# Nanobody mutations at the interface with HndB

The target was the bacterial NADP-reducing hydrogenase subunit HndB.

Target sequence: MPTVKSLDDLRKIKEQAMQKREIKTASGQAQVTVAMGTCGIAAGARETMKAVLETIEADQLQGIVVTQTGCIGLCEWEPIVQVTIGDQPKVTYGKVTPERAQQILKEHVVGGQVVKNLVVPA

Starting nanobody, numbered sequentially along the chain: QLQLVESGGGLVQAGGSLRLSCTASGSDYNLGWFRQGPGKEREFVAVIFLNSGNTYYVDSVKGRFTISRDNAKNTLYLQMNSLKSEDTAVYYCAAVDVNHVGFSYWGKGTRVTVSS

In silico complex, binder last:
Amino acid sequence: MPTVKSLDDLRKIKEQAMQKREIKTASGQAQVTVAMGTCGIAAGARETMKAVLETIEADQLQGIVVTQTGCIGLCEWEPIVQVTIGDQPKVTYGKVTPERAQQILKEHVVGGQVVKNLVVPA
Amino acid sequence: QLQLVESGGGLVQAGGSLRLSCTASGSDYNLGWFRQGPGKEREFVAVIFLNSGNTYYVDSVKGRFTISRDNAKNTLYLQMNSLKSEDTAVYYCAAVDVNHVGFSYWGKGTRVTVSS
Repeated sequence: MPTVKSLDDLRKIKEQAMQKREIKTASGQAQVTVAMGTCGIAAGARETMKAVLETIEADQLQGIVVTQTGCIGLCEWEPIVQVTIGDQPKVTYGKVTPERAQQILKEHVVGGQVVKNLVVPA
Repeated sequence: QLQLVESGGGLVQAGGSLRLSCTASGSDYNLGWFRQGPGKEREFVAVIFLNSGNTYYVDSVKGRFTISRDNAKNTLYLQMNSLKSEDTAVYYCAAVDVNHVGFSYWGKGTRVTVSS
């Protein structure tokens, strides 16, 4: 969870009476989750997680909480990354290579635009 | 409240160049450009990060567009070279507080029309 005055504090700042809380937009804290179960690790999820963390650090991205989860039952789509921004529905991405993780962070998390071609089919 | 004012839009022939500017009324923001073409949803174009100075571009504009900022003037630029008809859009300057993700401040836009 968010700590101190770093990137990890943005969820806390969003919860505190910031004037932007009244805006009905997609801005705010994001949660990025990498599936790190046995199937995911075998498919390269550690490299994907590393890319997520390195991208955040390289550009000092703030407002992003990075978590991991076990298997979510979609092994043929590993590595899996899930993104939730504010009140928007969770988006599940599959076959997320390190390069695709960077794209997802920059285009969806920073830019607000879902990377539709990487979304796992419903 | 942060104000963002774009300028520099206009009519240009395909293959030509145009430079957009955006003046921001504050200084602690990551800045970016978005665009909305006719009948299309608004799309992300580019971002420049305040703290690192790093940039990111969507693939469709890489090598043709350059985002930059002058922090002393609180001004964001988009240099657009090798323009194509597909670049025709209203271009929006956008900002997000460095402590947040997701752009939440928007200018009113400047129109760019690329003719063949």

All structures and effects on binding described here were computed, and none was tested by experiment.

## H100S/V101N

Predicted binding of H100S/V101N was far weaker than that of the starting nanobody, which remained the baseline. Binder H100 had only grazed target K20 and Q62, whereas V101 had rested against target Q29, G63, I64 and V109. The mutant could not be placed reliably. Losing the hydrophobic valine was a plausible cause, although the two mutations were not separated.

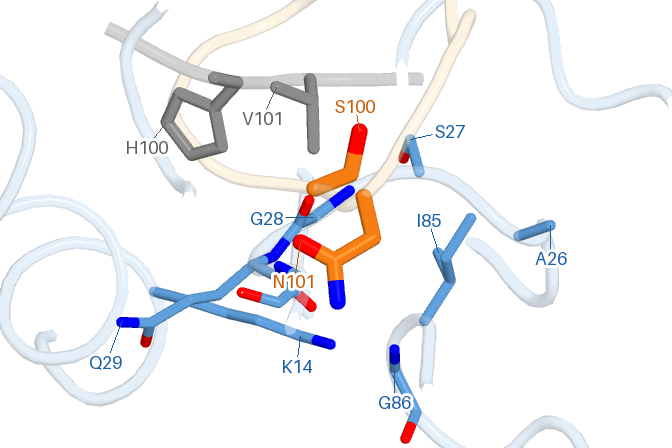
H100S/V101N laid onto the baseline pose near target G28, Q29 and A30, with old side chains gray, new ones orange and target residues blue. Throughout, dashed lines are the polar contacts of just the one model drawn; the description keeps to bonds found in a majority of the models.

## N54Y/S104Y

N54Y/S104Y ranked far worse and was dropped. Binder N54 had hydrogen-bonded to target D59, while S104 had no consistent partner. No dependable binding geometry emerged, perhaps because a bulky tyrosine could not reproduce the bond to D59, though S104Y may also have contributed.

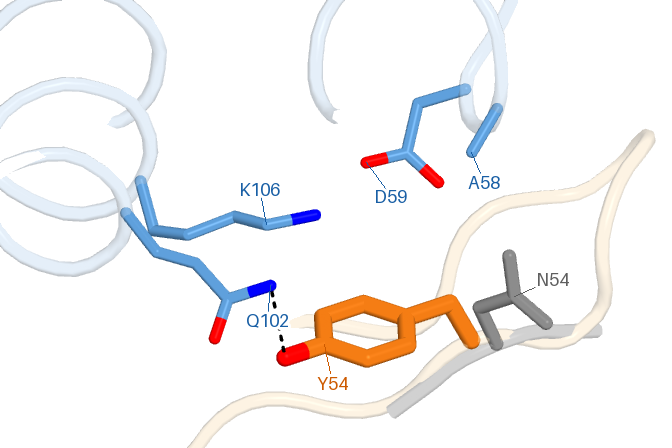
N54Y beside target A58, D59, Q102 and K106.

## Y56N

Y56N was computed to be highly unfavorable, so the baseline stood. The tyrosine had lain against K106 and E107 in a target helix and hydrogen-bonded to E107. With asparagine, the nanobody's placement became uncertain, suggesting that a short polar group could not match the ring's reach and surface.

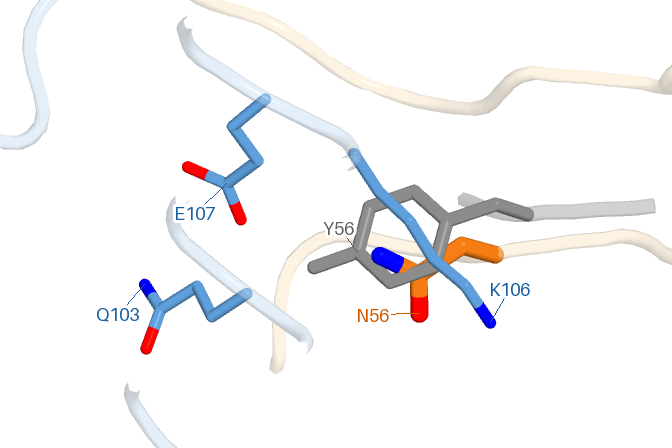
Y56N beside target Q103, K106 and E107.

## N54M

N54M greatly reduced predicted binding and was discarded. The model found no convincing complex. Methionine lacks the amide that had bonded to the target's D59, so this single mutation pointed to a need for a hydrogen-bond donor here.

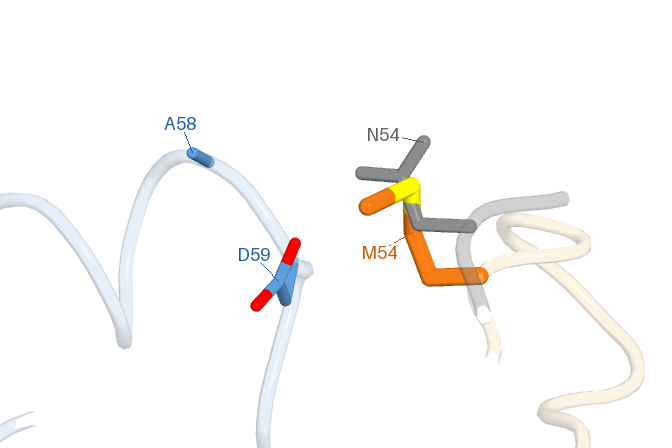
N54M next to target A58 and D59.

## F49D/Y105R

The F49D/Y105R mutant was much less likely to bind, by the model, and was not kept. Binder F49 had nestled among target D59, L61, K106 and V110, while Y105 made no lasting contact. The mutant had no well-defined position on HndB. Aspartate probably removed hydrophobic packing and brought a like charge near D59, but its effect was not isolated from Y105R.

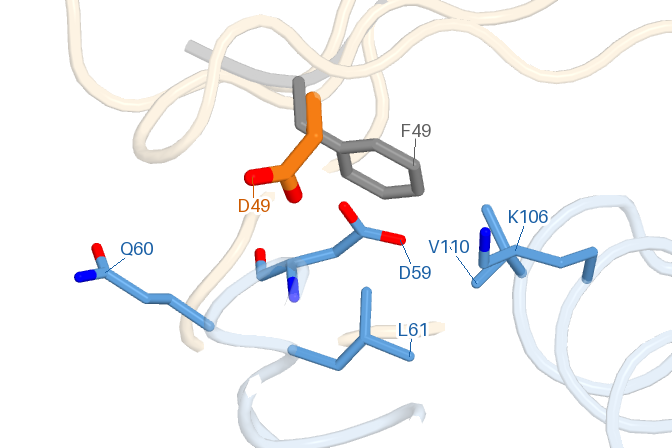
F49D laid onto the baseline pose among target D59, L61, K106 and V110.

## V101D

V101D ranked far below the baseline and was rejected. The valine's fit against target Q29, G63, I64 and V109 gave way to an unreliable complex. The cost of stripping water from a carboxylate in this partly nonpolar site was a likely reason.

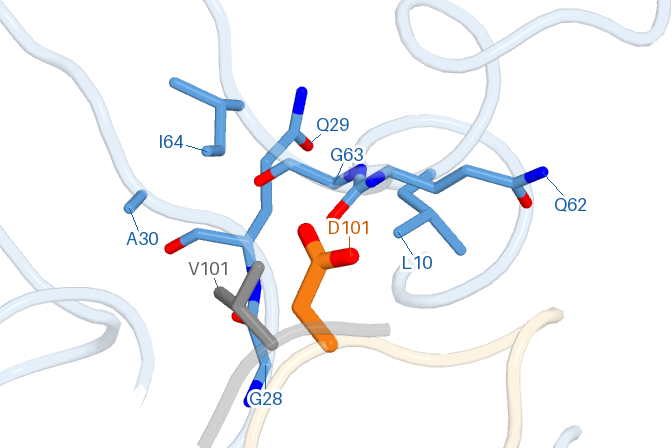
V101D superimposed on the baseline pose near target Q29, G63 and I64.

## H100K

H100K improved predicted binding and became the baseline. Histidine had brushed target K20 and Q62, and lysine kept only a glancing contact with Q62. These marginal contacts did not explain the gain.

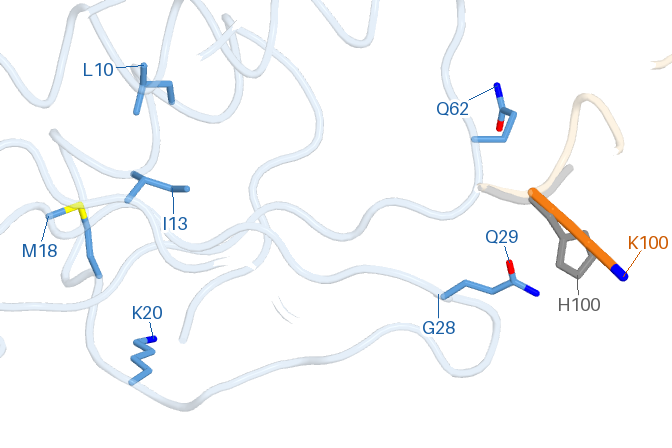
H100K near target K20, Q29 and Q62.

## Y56E

With Y56E, predicted binding was much weaker than for the H100K baseline, and tyrosine was retained. The ring's contacts with target K106 and E107 were replaced by no trustworthy arrangement. Glutamate offered no aromatic surface and may have been repelled by E107.

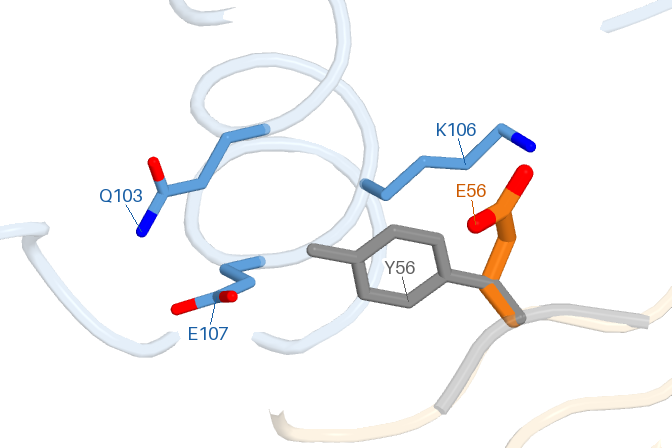
Y56E laid onto the baseline pose beside target Q103, K106 and E107.

## F103I

F103I was computed to be strongly unfavorable and was set aside. Phenylalanine had covered target V110 and G111, but isoleucine reached only G111. Elsewhere, binder E41 gained a salt bridge to target K116, binder V101 traded target I64 for A30 and G63, and binder N54 lost its packing against target D59. The new contacts apparently could not make up for the broad ring.

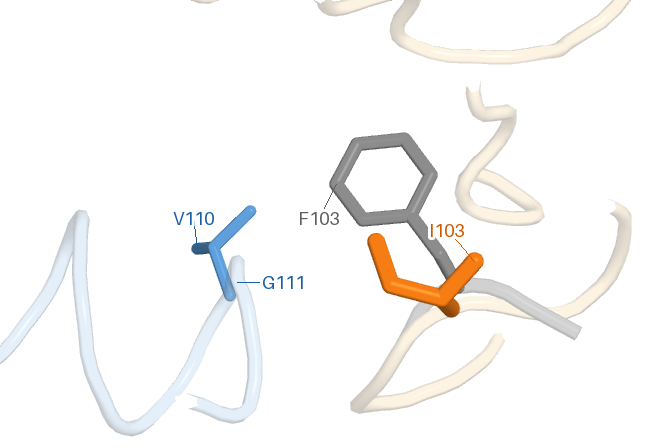
F103I against target V110 and G111.

## Y56F

Y56F ranked far worse, leaving the baseline in place. The ring still lay along target K106 and E107, but the hydrogen bond to E107 was gone. Because phenylalanine lacks only tyrosine's hydroxyl, the comparison suggested that this bond mattered even with the packing preserved.

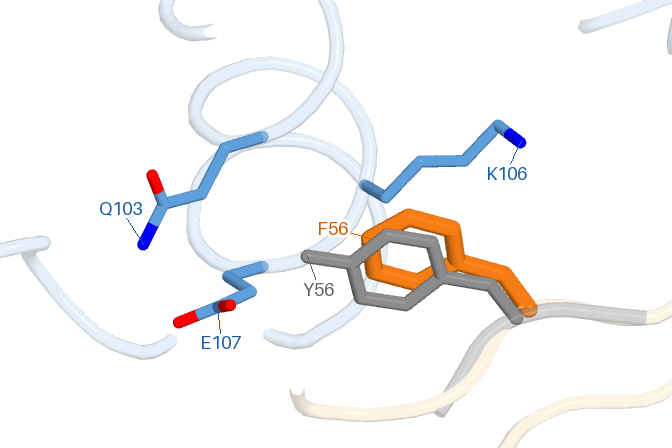
Y56F alongside target Q103, K106 and E107.

## G102N

G102N left predicted binding essentially unchanged and was not carried forward. Glycine had skimmed target V109 and V110, whereas asparagine leaned on target G28, and binder V101 gained contact with target G63. Added contact alone did not ensure a better rank.

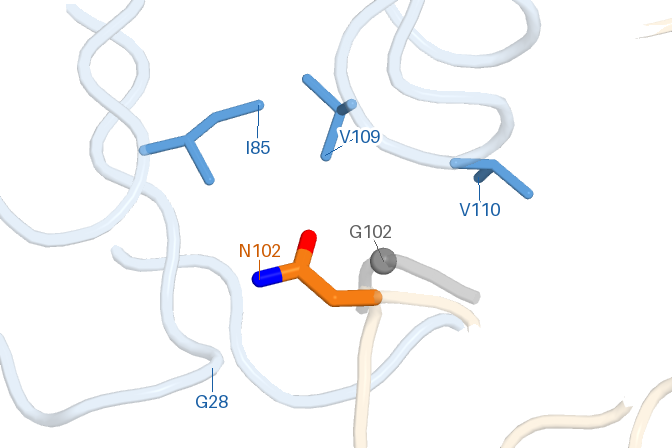
G102N among target G28, I85, V109 and V110.

## V101L

Predicted binding was stronger with V101L, which joined H100K in the baseline. Valine had contacted target Q29, I64 and V109, while leucine met G28, A30 and V109. The longer hydrophobic side chain seemed to suit this site better, even though binder N54 lost its packing against target D59.

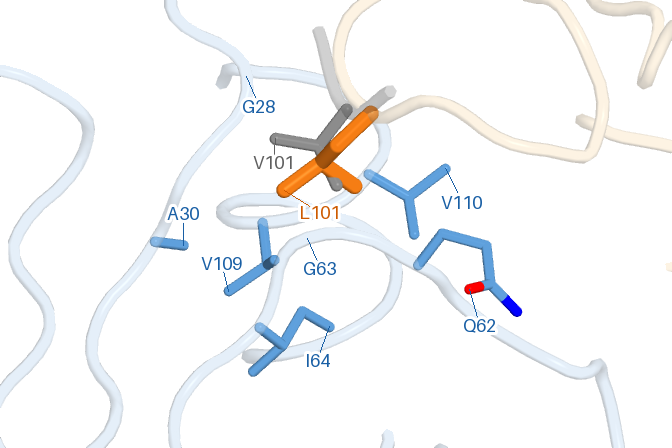
V101L among target G28, A30, I64 and V109.

## S52A

S52A sharply reduced predicted binding relative to H100K/V101L, so serine stayed. Alanine still touched target D59 but could not form serine's hydrogen bond. The target's carboxylate appeared to need a polar partner at this position.

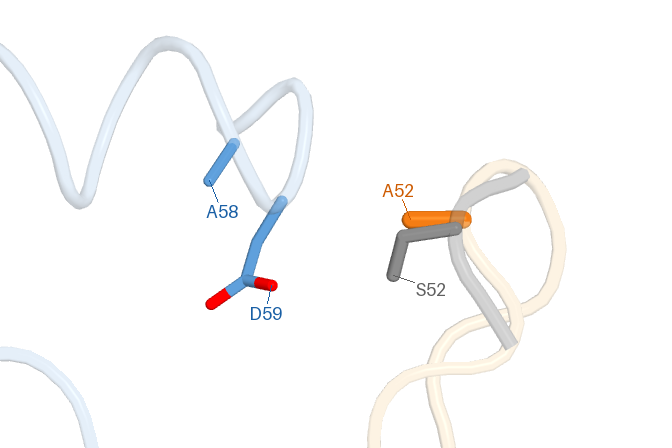
S52A next to target A58 and D59.

## N51R/L101F

N51R/L101F ranked better, and both mutations entered the baseline. Binder R51 kept the hydrogen bond to target Q60 without asparagine's packing there. Binder F101 retained target G28, A30 and V109 and added Q29, Q62, G63 and I85, while binder F44 lost packing against target Q113. Fuller occupation of the site by the ring was a reasonable explanation, but neither mutation was examined alone.

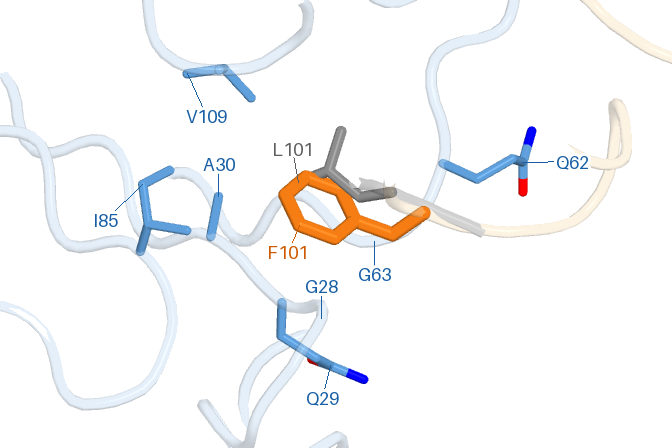
L101F surrounded by target G28, Q29, A30, Q62, G63, I85 and V109.

## Y56F on N51R/H100K/V101F

On the updated baseline, Y56F was again computed to be very unfavorable and was not adopted. Tyrosine had held the same contacts with target K106 and E107, and this time its replacement left the whole binding geometry in doubt. The gains elsewhere evidently had not made the hydroxyl dispensable.

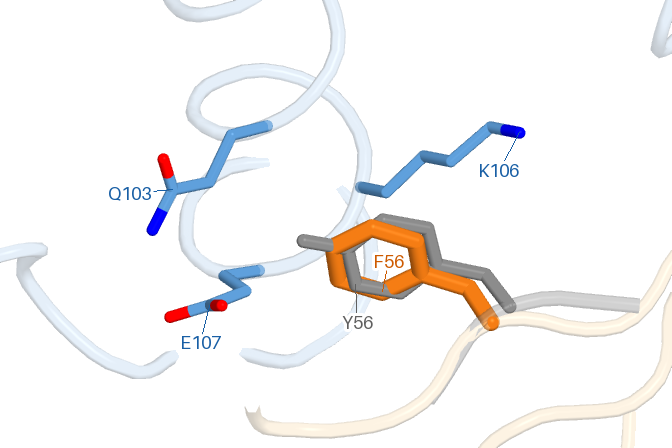
Y56F near target Q103, K106 and E107.

## Y56D/F101V

Y56D/F101V was far less likely to bind, according to the model, and the baseline was kept. It removed both the tyrosine bonded to target E107 and the ring occupying the site around target A30, I85 and V109. No reliable complex resulted. Either change could have hurt, though earlier designs had been placed on the target with valine, which cast more suspicion on aspartate.

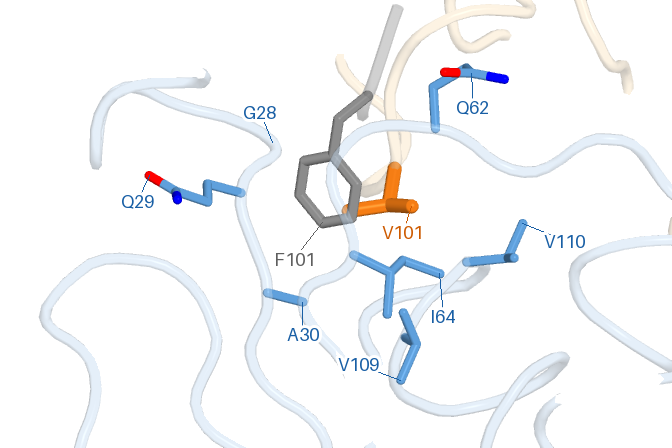
F101V near target G28, Q29, A30 and V109.

## The final design: N51R/H100K/V101F

The best design of the series carried N51R/H100K/V101F. It ranked far better than the start, and its interface was predicted with confidence.

Final sequence: QLQLVESGGGLVQAGGSLRLSCTASGSDYNLGWFRQGPGKEREFVAVIFLRSGNTYYVDSVKGRFTISRDNAKNTLYLQMNSLKSEDTAVYYCAAVDVNKFGFSYWGKGTRVTVSS

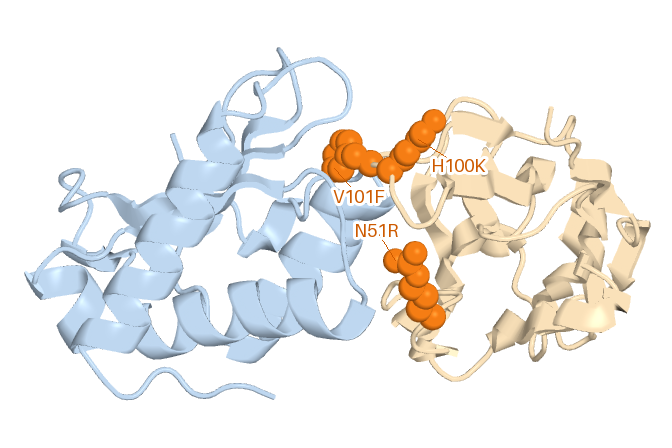
The final complex, with HndB pale blue, the nanobody pale orange and the N51R/H100K/V101F side chains as orange spheres.

## What the predictions favored against HndB

The predictions favored aromatic side chains around the target's K106 to G111 stretch. Binder F49 covered target K106 and V110 along with D59 and L61, and binder F103 met V110. Binder F34, F44 and V58 added contacts around target E107 and G111, with a backbone hydrogen bond from F44 to target Q113, but were never varied. Binder position 101 favored a larger hydrophobic residue: leucine outranked valine, and phenylalanine ranked higher still when paired with N51R.

Acidic target residues were best matched by hydrogen-bond donors: binder S52 and N54 for D59, and binder Y56, with both ring and hydroxyl, for E107. Either asparagine or arginine at binder position 51 bonded to target Q60, and lysine was preferred to histidine at 100 for no evident structural reason.

The changes to avoid, by these predictions, were removing the donors at binder positions 52, 54 and 56, exchanging the ring at 103 for isoleucine, and placing an acidic side chain at 56, 101 or probably 49.